# Antibody edits at the interface with a PPPDE domain-containing protein

The target was a PPPDE domain-containing protein from Opisthokonta, possibly a single domain of it, and the binder was an antibody Fv.

Target sequence: MTSEKVTLYLYDLSRGLAKIYSQQLTGQQFEGIWHTAIVVYGTEYYYASGIQTAIPGQTHHGQPYKTFDMGETFIPKDVFLEFLQDISPRYTEKTYDLFEHNCNNFSNEVSQFLTGKNIPEFITNLPREALNT

Starting Fv: VH: EVQLVESGGGLVQPGGSLRLSCAASGFTFSSYAMSWVRQAPGKGLEWVSVITTGGTTNYADSVKGRFTISRHNSKNTLYLQMNSLRAEDTAVYYCARTRLSLGVWGQGTTVTVSS VL: DIVMTQSPSFLSASVGDRVTITCRASQGIHDLFLAWYQQKPGKAPKLLIYAASILQSGVPSRFSGSGSGTEFTLTISSLQPEDFATYYCQQFDFSLSYTFGQGTKLEIK

Computed backbone of the complex, before any changes:
Amino acid sequence: MTSEKVTLYLYDLSRGLAKIYSQQLTGQQFEGIWHTAIVVYGTEYYYASGIQTAIPGQTHHGQPYKTFDMGETFIPKDVFLEFLQDISPRYTEKTYDLFEHNCNNFSNEVSQFLTGKNIPEFITNLPREALNT
Amino acid sequence: EVQLVESGGGLVQPGGSLRLSCAASGFTFSSYAMSWVRQAPGKGLEWVSVITTGGTTNYADSVKGRFTISRHNSKNTLYLQMNSLRAEDTAVYYCARTRLSLGVWGQGTTVTVSS
Amino acid sequence: DIVMTQSPSFLSASVGDRVTITCRASQGIHDLFLAWYQQKPGKAPKLLIYAASILQSGVPSRFSGSGSGTEFTLTISSLQPEDFATYYCQQFDFSLSYTFGQGTKLEIK
Repeated sequence: MTSEKVTLYLYDLSRGLAKIYSQQLTGQQFEGIWHTAIVVYGTEYYYASGIQTAIPGQTHHGQPYKTFDMGETFIPKDVFLEFLQDISPRYTEKTYDLFEHNCNNFSNEVSQFLTGKNIPEFITNLPREALNT
Repeated sequence: EVQLVESGGGLVQPGGSLRLSCAASGFTFSSYAMSWVRQAPGKGLEWVSVITTGGTTNYADSVKGRFTISRHNSKNTLYLQMNSLRAEDTAVYYCARTRLSLGVWGQGTTVTVSS
Repeated sequence: DIVMTQSPSFLSASVGDRVTITCRASQGIHDLFLAWYQQKPGKAPKLLIYAASILQSGVPSRFSGSGSGTEFTLTISSLQPEDFATYYCQQFDFSLSYTFGQGTKLEIK
């Protein structure tokens, strides 16, 4: 029986600039614009235009801002890949929603499946009011 | 009602200068970033400049060094000082209330640079 | 610099048609930074959609936005005569840069 380390990669899609300029542009202070991915079985898994894979840390998102240890999983890779196939109809280009169904919702569902743990709560909090025009 | 009204457009010779104004009403002007966007006859939209609530500015490369954006918050007015004007600066100039997108636009003022 | 390329540049369609306009970014961008505008001849542009998919107040529900990464779409589910216009996508980044696509002119057959 083999375990695998499950890591959450956290990216700031503003590359530090939201912290500097968000108040001046939106009236609300943002510490970052968060994207996450799950790293397990030597592969980075994330949701964008459907479920995507990459070599860890080698996506167009740049360097992770921070990583979180989500614990270990005893689920074999082939069972995990079946799980991804099963949820794939819910994680398509057309189903993506900035607030309700985004990359961080995907990462949370995968983390729950692999480890039973949620991702840190601050990552999923983007209030609609912050985007008033 | 939120309104933006541009003024100061006109005919000017190449190498000349012109100052555009944008009068804002119906909202707290000092709480919003503001932009200028231009559109040459028959062409698409081109962002020109932005000024944030903190006074930080940026410019399109095509106007950098020649145009200066500024604001006077107590007068609810945005400005664009245009120097060293060229024929390719001929356009309708819009001011826009700005956040991550350009949510409110004025009706524009026409600048013509011609001999 | 990120380049925004729209396709098609010109589109002719009939009332009642479903219309799709595509905007492609030269690099991946976050949905938060993508907006769509409508401009009728002789008028100022009007914000239709911001954050890739959120309708601006007062925009009819036949308009929708979708996409992520490098490809974004604006869809009109049932074209109306008043939808004759030019449509622009636009991206933003926190380096204080705003970039428009070249526009798509939509004509009614």

The site included a largely hydrophobic helical stretch from target Leu17 to Thr26, nearby Ile33, a loop from Tyr96 to Phe99, and the tail ending at Thr133. Numbering is sequential along each chain shown. Antibody residues are labelled heavy-chain or light-chain, and unlabelled residues belong to the target.

Each variant was made from the working design, the best found up to that point. All structures and outcomes were predicted by a model, and none was tested experimentally.

## 1. Light-chain H30I/F94Q

Light-chain H30I/F94Q ranked far lower than the starting design. Light-chain His30 had contacted Leu13 and Ile33, while light-chain Phe94 lay among Ser14, Leu17, Ala18, Ser22, Leu25 and Ile33. The variant could not be placed reliably. A polar amide probably suited this greasy surface poorly, although the two edits were not separated.

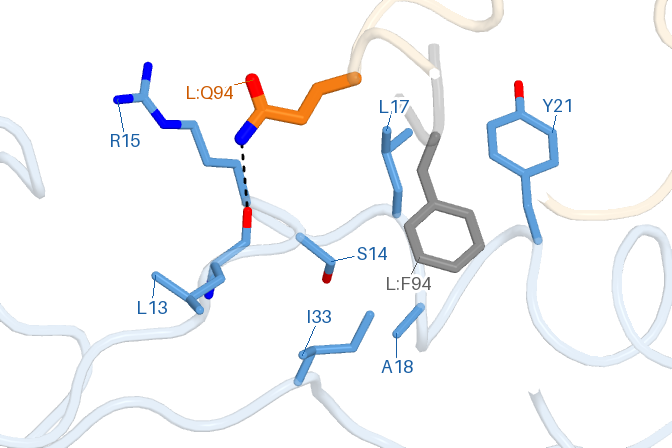
Light-chain F94Q near target Leu17, Ala18, Tyr21 and Ile33, with the old side chain gray, the new one orange and target residues blue. Each close-up shows one of several predicted models, with close polar atoms joined by dashes; only those that persist from model to model count as bonds in the text.

## 2. Heavy-chain Y32D/R97G

Heavy-chain Y32D/R97G was predicted to be strongly deleterious. Both original residues only grazed Thr133, so their contacts did not explain why the binding mode became uncertain. These large side chains may have supported the heavy-chain loops.

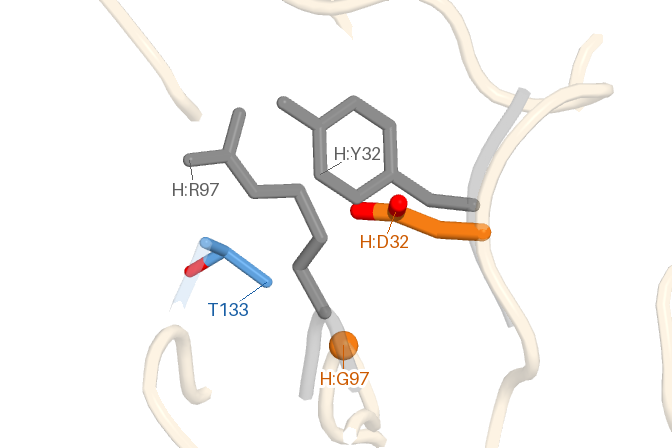
Heavy-chain Y32D/R97G beside target Thr133.

## 3. Heavy-chain T53S/light-chain F94Y

Heavy-chain T53S/light-chain F94Y was far less likely to bind, by the model. Heavy-chain Thr53 had hydrogen-bonded to the Gln24 backbone, which serine could in principle also do, yet no dependable complex emerged. Burying a tyrosine hydroxyl at light-chain position 94 may have been costly, though the lost threonine methyl could also have mattered.

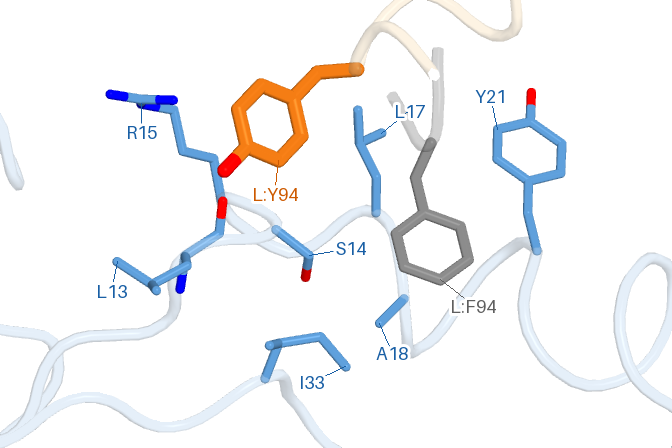
Light-chain F94Y, overlaid on the earlier design's pose, near target Leu17, Ala18, Tyr21 and Ile33.

## 4. Heavy-chain R99P/light-chain Y98W

Heavy-chain R99P/light-chain Y98W underperformed in silico. Heavy-chain Arg99 had rested against Thr26 and hydrogen-bonded to its backbone, whereas proline, which cannot donate a hydrogen bond, contacted Thr133. Light-chain Trp98 met Leu25 more fully than tyrosine had, and heavy-chain Ala33 also reached it. Losing the arginine plausibly outweighed this added packing.

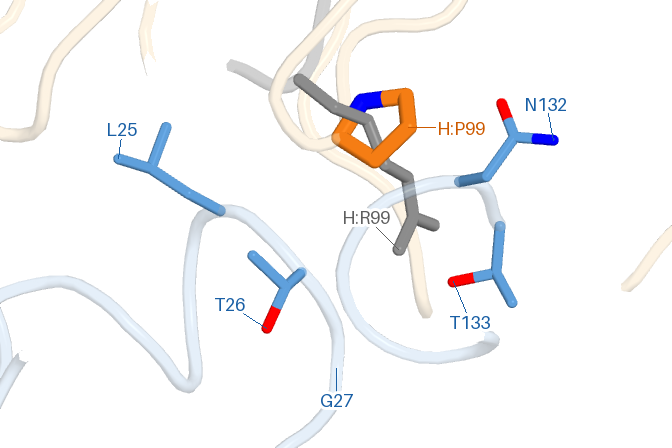
Heavy-chain R99P with target Thr26, Gly27, Asn132 and Thr133.

## 5. Heavy-chain A33E/light-chain I54N

Predicted binding was much worse with heavy-chain A33E/light-chain I54N. Heavy-chain Ala33 had sat at the edge of Gln24 and Leu25, and light-chain Ile54 against Phe99. The model found no convincing arrangement for the variant. Both edits introduced polar groups near hydrophobic target side chains, so either could have been responsible.

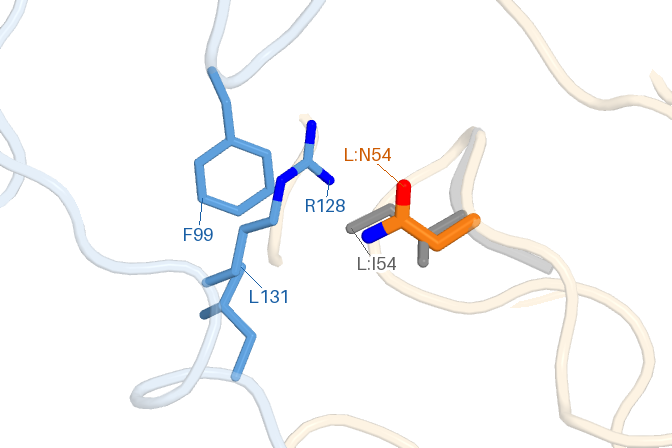
Light-chain I54N, overlaid on the earlier design's pose, near target Phe99, Arg128 and Leu131.

## 6. Heavy-chain G103R/light-chain F33S

Heavy-chain G103R/light-chain F33S ranked lower. Where glycine had only brushed Thr133, arginine hydrogen-bonded to the Leu131 and Thr133 backbones, but light-chain Leu47, Tyr50 and Gln56 lost their contacts with Thr133. The new bonds thus appeared to displace existing interactions. Light-chain position 33 had no stable target contact in either form, though its ring may have braced the loop.

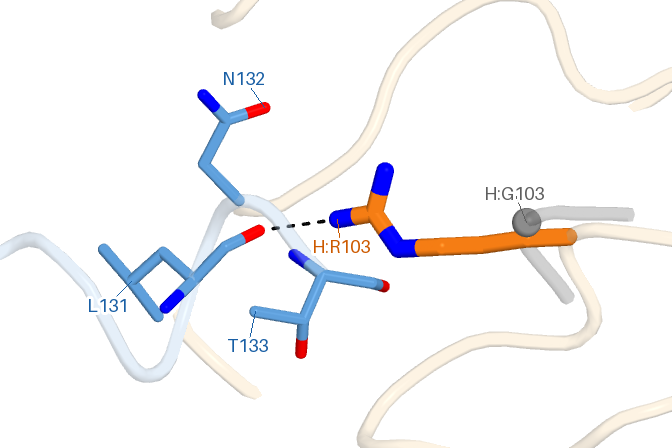
Heavy-chain G103R with target Leu131, Asn132 and Thr133.

## 7. Light-chain D31A/Q56Y

Light-chain D31A/Q56Y was predicted to be neutral, and the starting sequence remained the working design. Alanine gave up the aspartate's contact with Tyr96, and tyrosine lost the glutamine's hydrogen bond to Thr133, while light-chain Leu32 gained packing against Leu98. The lost contacts were apparently dispensable or compensated.

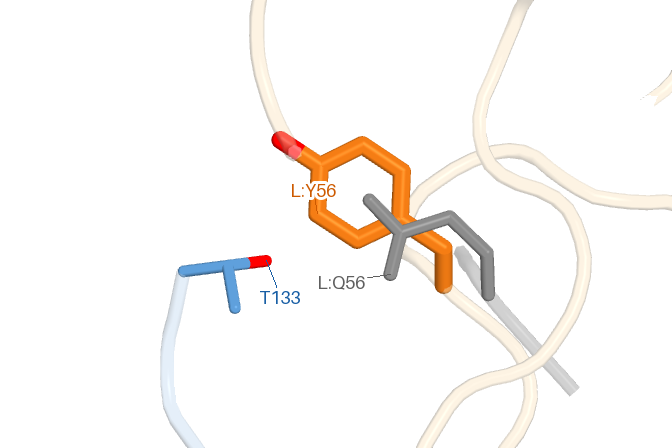
Light-chain Q56Y beside target Thr133.

## 8. Heavy-chain G54L/light-chain L96F

Heavy-chain G54L/light-chain L96F underperformed severely in silico. Heavy-chain Gly54 had lain just within reach of Gln24, and light-chain Leu96 against Tyr21 and Leu25. Both edits added bulk beside the helix, making crowding a possible cause, but the modelled complex was too uncertain to confirm it.

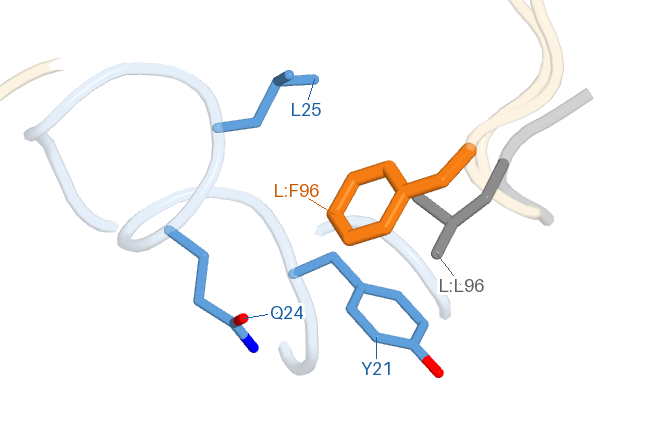
Light-chain L96F with target Tyr21, Gln24 and Leu25.

## 9. Heavy-chain S101A/light-chain D31S

Heavy-chain S101A/light-chain D31S was predicted to bind better and became the working design. Light-chain position 31 switched from Tyr96 to Leu98, and heavy-chain position 101 lost a marginal contact with Thr133. Elsewhere, heavy-chain Arg99 exchanged its hydrogen bond to the Thr26 backbone for one to Asn132 and reached Gly27. The backbone of heavy-chain Gly54 replaced heavy-chain Thr53 as a hydrogen-bond partner of Gln24.

A small, uncharged residue may have suited Leu98. However, the variant containing light-chain D31A had been neutral, so charge removal alone was not an evident explanation.

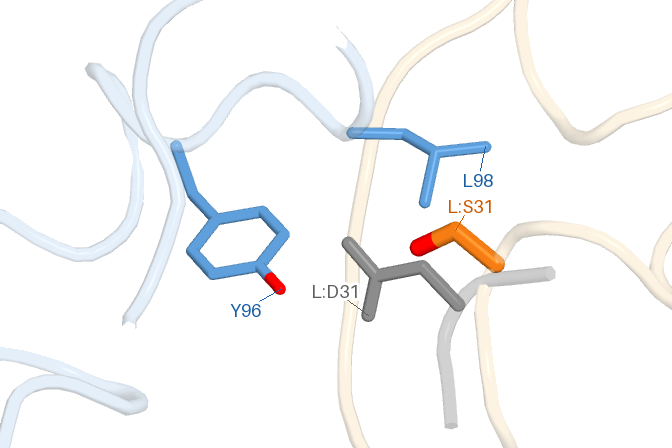
Light-chain D31S with target Tyr96 and Leu98.

## 10. Heavy-chain T52Y/light-chain F94T

Heavy-chain T52Y/light-chain F94T ranked far below the new working design. Heavy-chain Thr52 had packed against and hydrogen-bonded to Gln24, while light-chain Phe94 spanned the helix face from Leu17 to Thr26 and touched Ile33. No trustworthy pose remained. Tyrosine may have been too large for the first site, or threonine too small for the second.

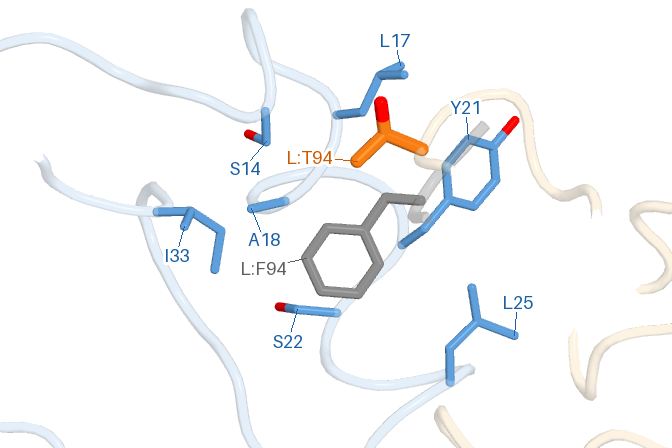
Light-chain F94T, overlaid on the earlier design's pose, near target Leu17, Tyr21, Leu25 and Ile33.

## 11. Heavy-chain T53V/R99L

By the model, heavy-chain T53V/R99L made binding far less likely. Heavy-chain Thr53 by then only skimmed Gln24, whereas heavy-chain Arg99 bridged Thr26 and Gly27 to Asn132 and Thr133. The variant's placement was unresolved. Like proline earlier, leucine lacked arginine's reach and hydrogen-bonding group, a likely but unisolated cause.

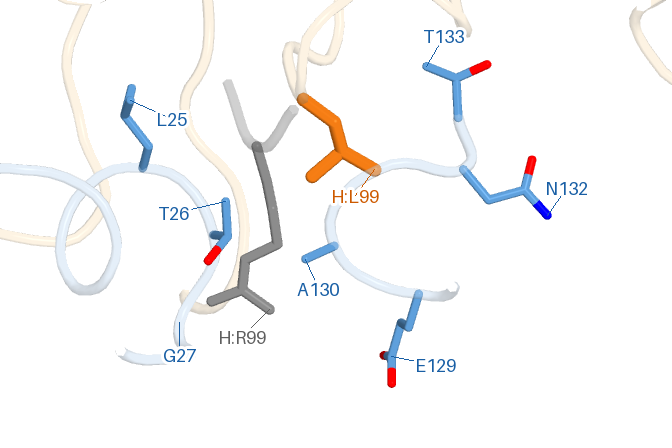
Heavy-chain R99L with target Thr26, Gly27, Asn132 and Thr133.

## 12. Heavy-chain G54E/L100M

Heavy-chain G54E/L100M was predicted to be beneficial and was carried forward. Glutamate packed against Gln24 in place of glycine's backbone hydrogen bond. Methionine kept leucine's contacts with Thr26 and Leu131, although a backbone hydrogen bond to Leu25 was not seen at this step. A polar partner for Gln24 or a more flexible hydrophobic side chain may have helped, but the contacts did not clearly account for the gain.

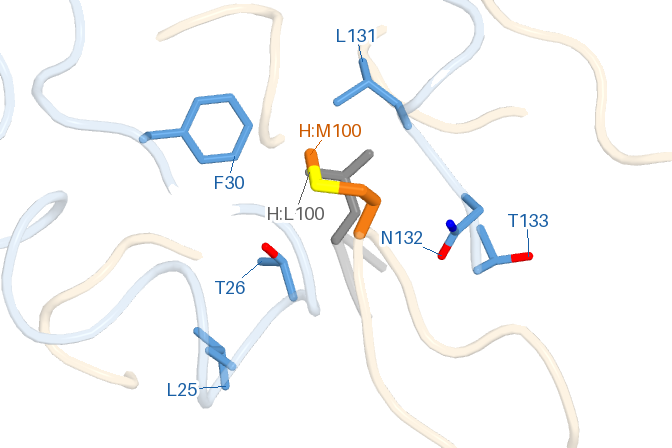
Heavy-chain L100M with target Leu25, Thr26, Phe30 and Leu131.

## 13. Heavy-chain Y32H/light-chain S53A

Heavy-chain Y32H/light-chain S53A left the ranking essentially unchanged and was not retained. Only glancing contacts disappeared, those of the tyrosine with Thr133 and of the serine with Phe99 and Arg128. Both positions seemed peripheral enough to accept mild substitutions.

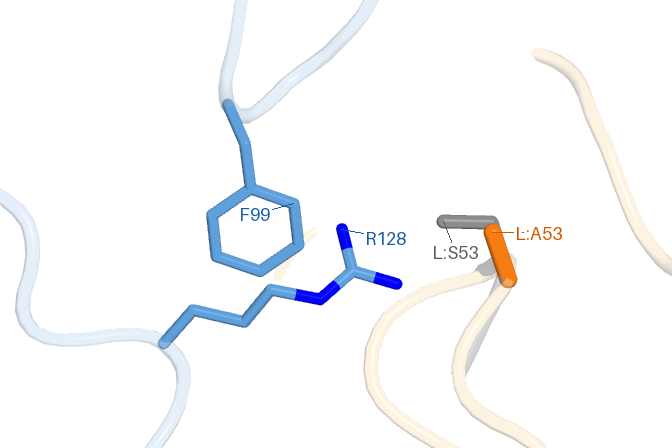
Light-chain S53A with target Phe99 and Arg128.

## 14. Light-chain F92W/L96I

Light-chain F92W/L96I outperformed the working design in silico and replaced it. Tryptophan preserved phenylalanine's contact with Leu25 and extended to Thr26, while light-chain position 96 shifted from Leu25 to Tyr21. The larger ring and reshaped aliphatic side chain probably covered the helix better, though their separate contributions were unknown.

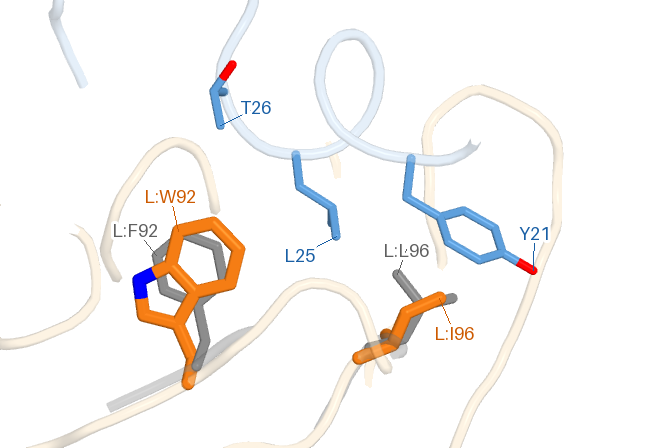
Light-chain F92W/L96I with target Tyr21, Leu25 and Thr26.

## 15. Light-chain Q56H/W92H

Light-chain Q56H/W92H was predicted to bind far worse. Light-chain His56 maintained the hydrogen bond to Thr133, but light-chain His92 scarcely reached Leu25 and lost Thr26. The smaller, more polar ring at this second position was the likelier cause, particularly as light-chain Gln56 had been replaced in a neutral variant.

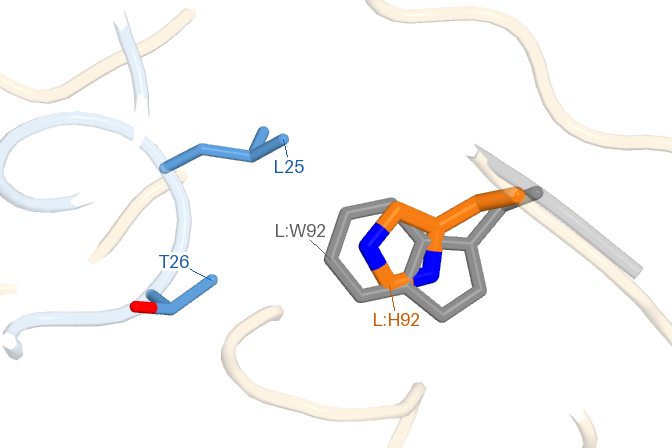
Light-chain W92H with target Leu25 and Thr26.

## 16. Light-chain S53R/I54Q

The predicted effect of light-chain S53R/I54Q was deleterious. Arginine formed a salt bridge with Asp97, but the serine's backbone hydrogen bond to Arg128 was lost. Glutamine retained only Phe99 from the isoleucine's contacts with Phe99, Arg128 and Leu131. Together with the light-chain I54N variant, this suggested a need for hydrophobic packing that the new charge pair did not offset.

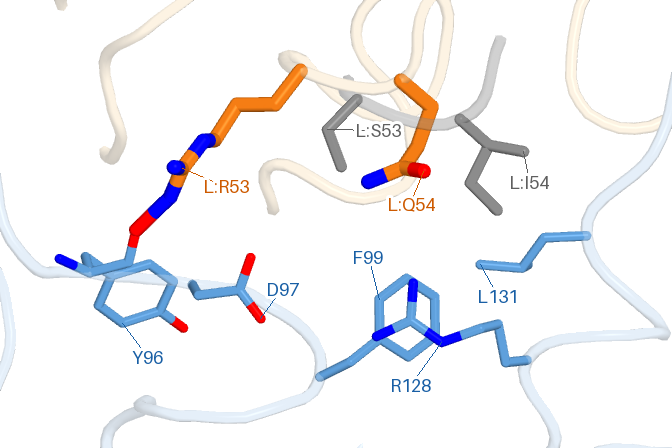
Light-chain S53R/I54Q with target Asp97, Phe99, Arg128 and Leu131.

## 17. Light-chain S95V/Y98K

Light-chain S95V/Y98K ranked much lower. Valine met Leu17 more fully than serine had, while lysine lost the tyrosine's slight contact with Leu25. Light-chain Phe94 also gained Ser14 but lost Thr26 and Phe30. Either edit may have disturbed the loop that positioned this ring.

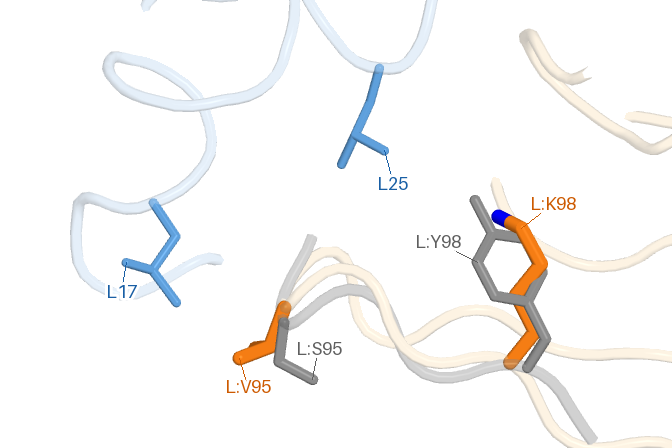
Light-chain S95V/Y98K with target Leu17 and Leu25.

## Final design and target preferences

Variant 14 was the best overall, combining heavy-chain G54E/L100M/S101A with light-chain D31S/F92W/L96I. It ranked far higher than the start, and its interface was predicted with confidence.

Final Fv: VH: EVQLVESGGGLVQPGGSLRLSCAASGFTFSSYAMSWVRQAPGKGLEWVSVITTEGTTNYADSVKGRFTISRHNSKNTLYLQMNSLRAEDTAVYYCARTRMALGVWGQGTTVTVSS VL: DIVMTQSPSFLSASVGDRVTITCRASQGIHSLFLAWYQQKPGKAPKLLIYAASILQSGVPSRFSGSGSGTEFTLTISSLQPEDFATYYCQQWDFSISYTFGQGTKLEIK

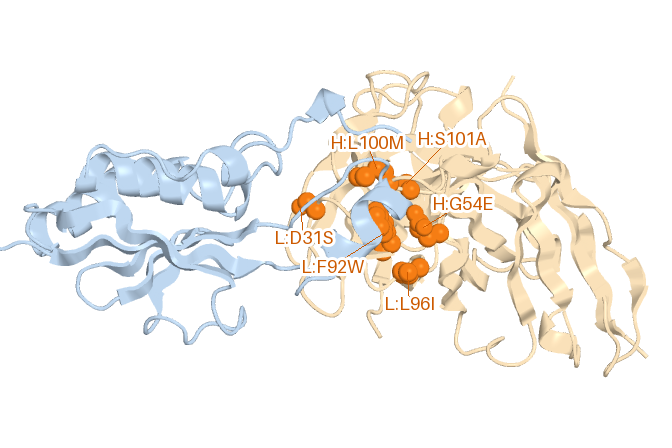
The final complex, with the target pale blue, the binder pale orange and side chains that differ from the start as orange spheres.

The predictions favored close hydrophobic coverage of the target helix, although the paired edits left each single-position preference an inference. Light-chain Phe94 lay at the center, contacting the helix, Phe30 and Ile33. It was best accompanied by a large aromatic at light-chain position 92, over Leu25 and Thr26, and a branched aliphatic residue at light-chain position 96, against Tyr21.

Around this core, the model favored heavy-chain Thr52 and Glu54 beside Gln24, with the long, hydrogen-bonding heavy-chain Arg99 and hydrophobic heavy-chain Met100 linking helix to tail. It also favored nonpolar light-chain Ile54 against Phe99 and Leu131, and small light-chain Ser31 beside Leu98.

The predictions argued against polar groups at light-chain positions 54, 92 and 94, including even tyrosine at the last, and against replacing heavy-chain Arg99. They also disfavored variants with larger aromatics at heavy-chain position 52 or light-chain position 96, and those that gained hydrogen bonds or a salt bridge at the expense of existing packing.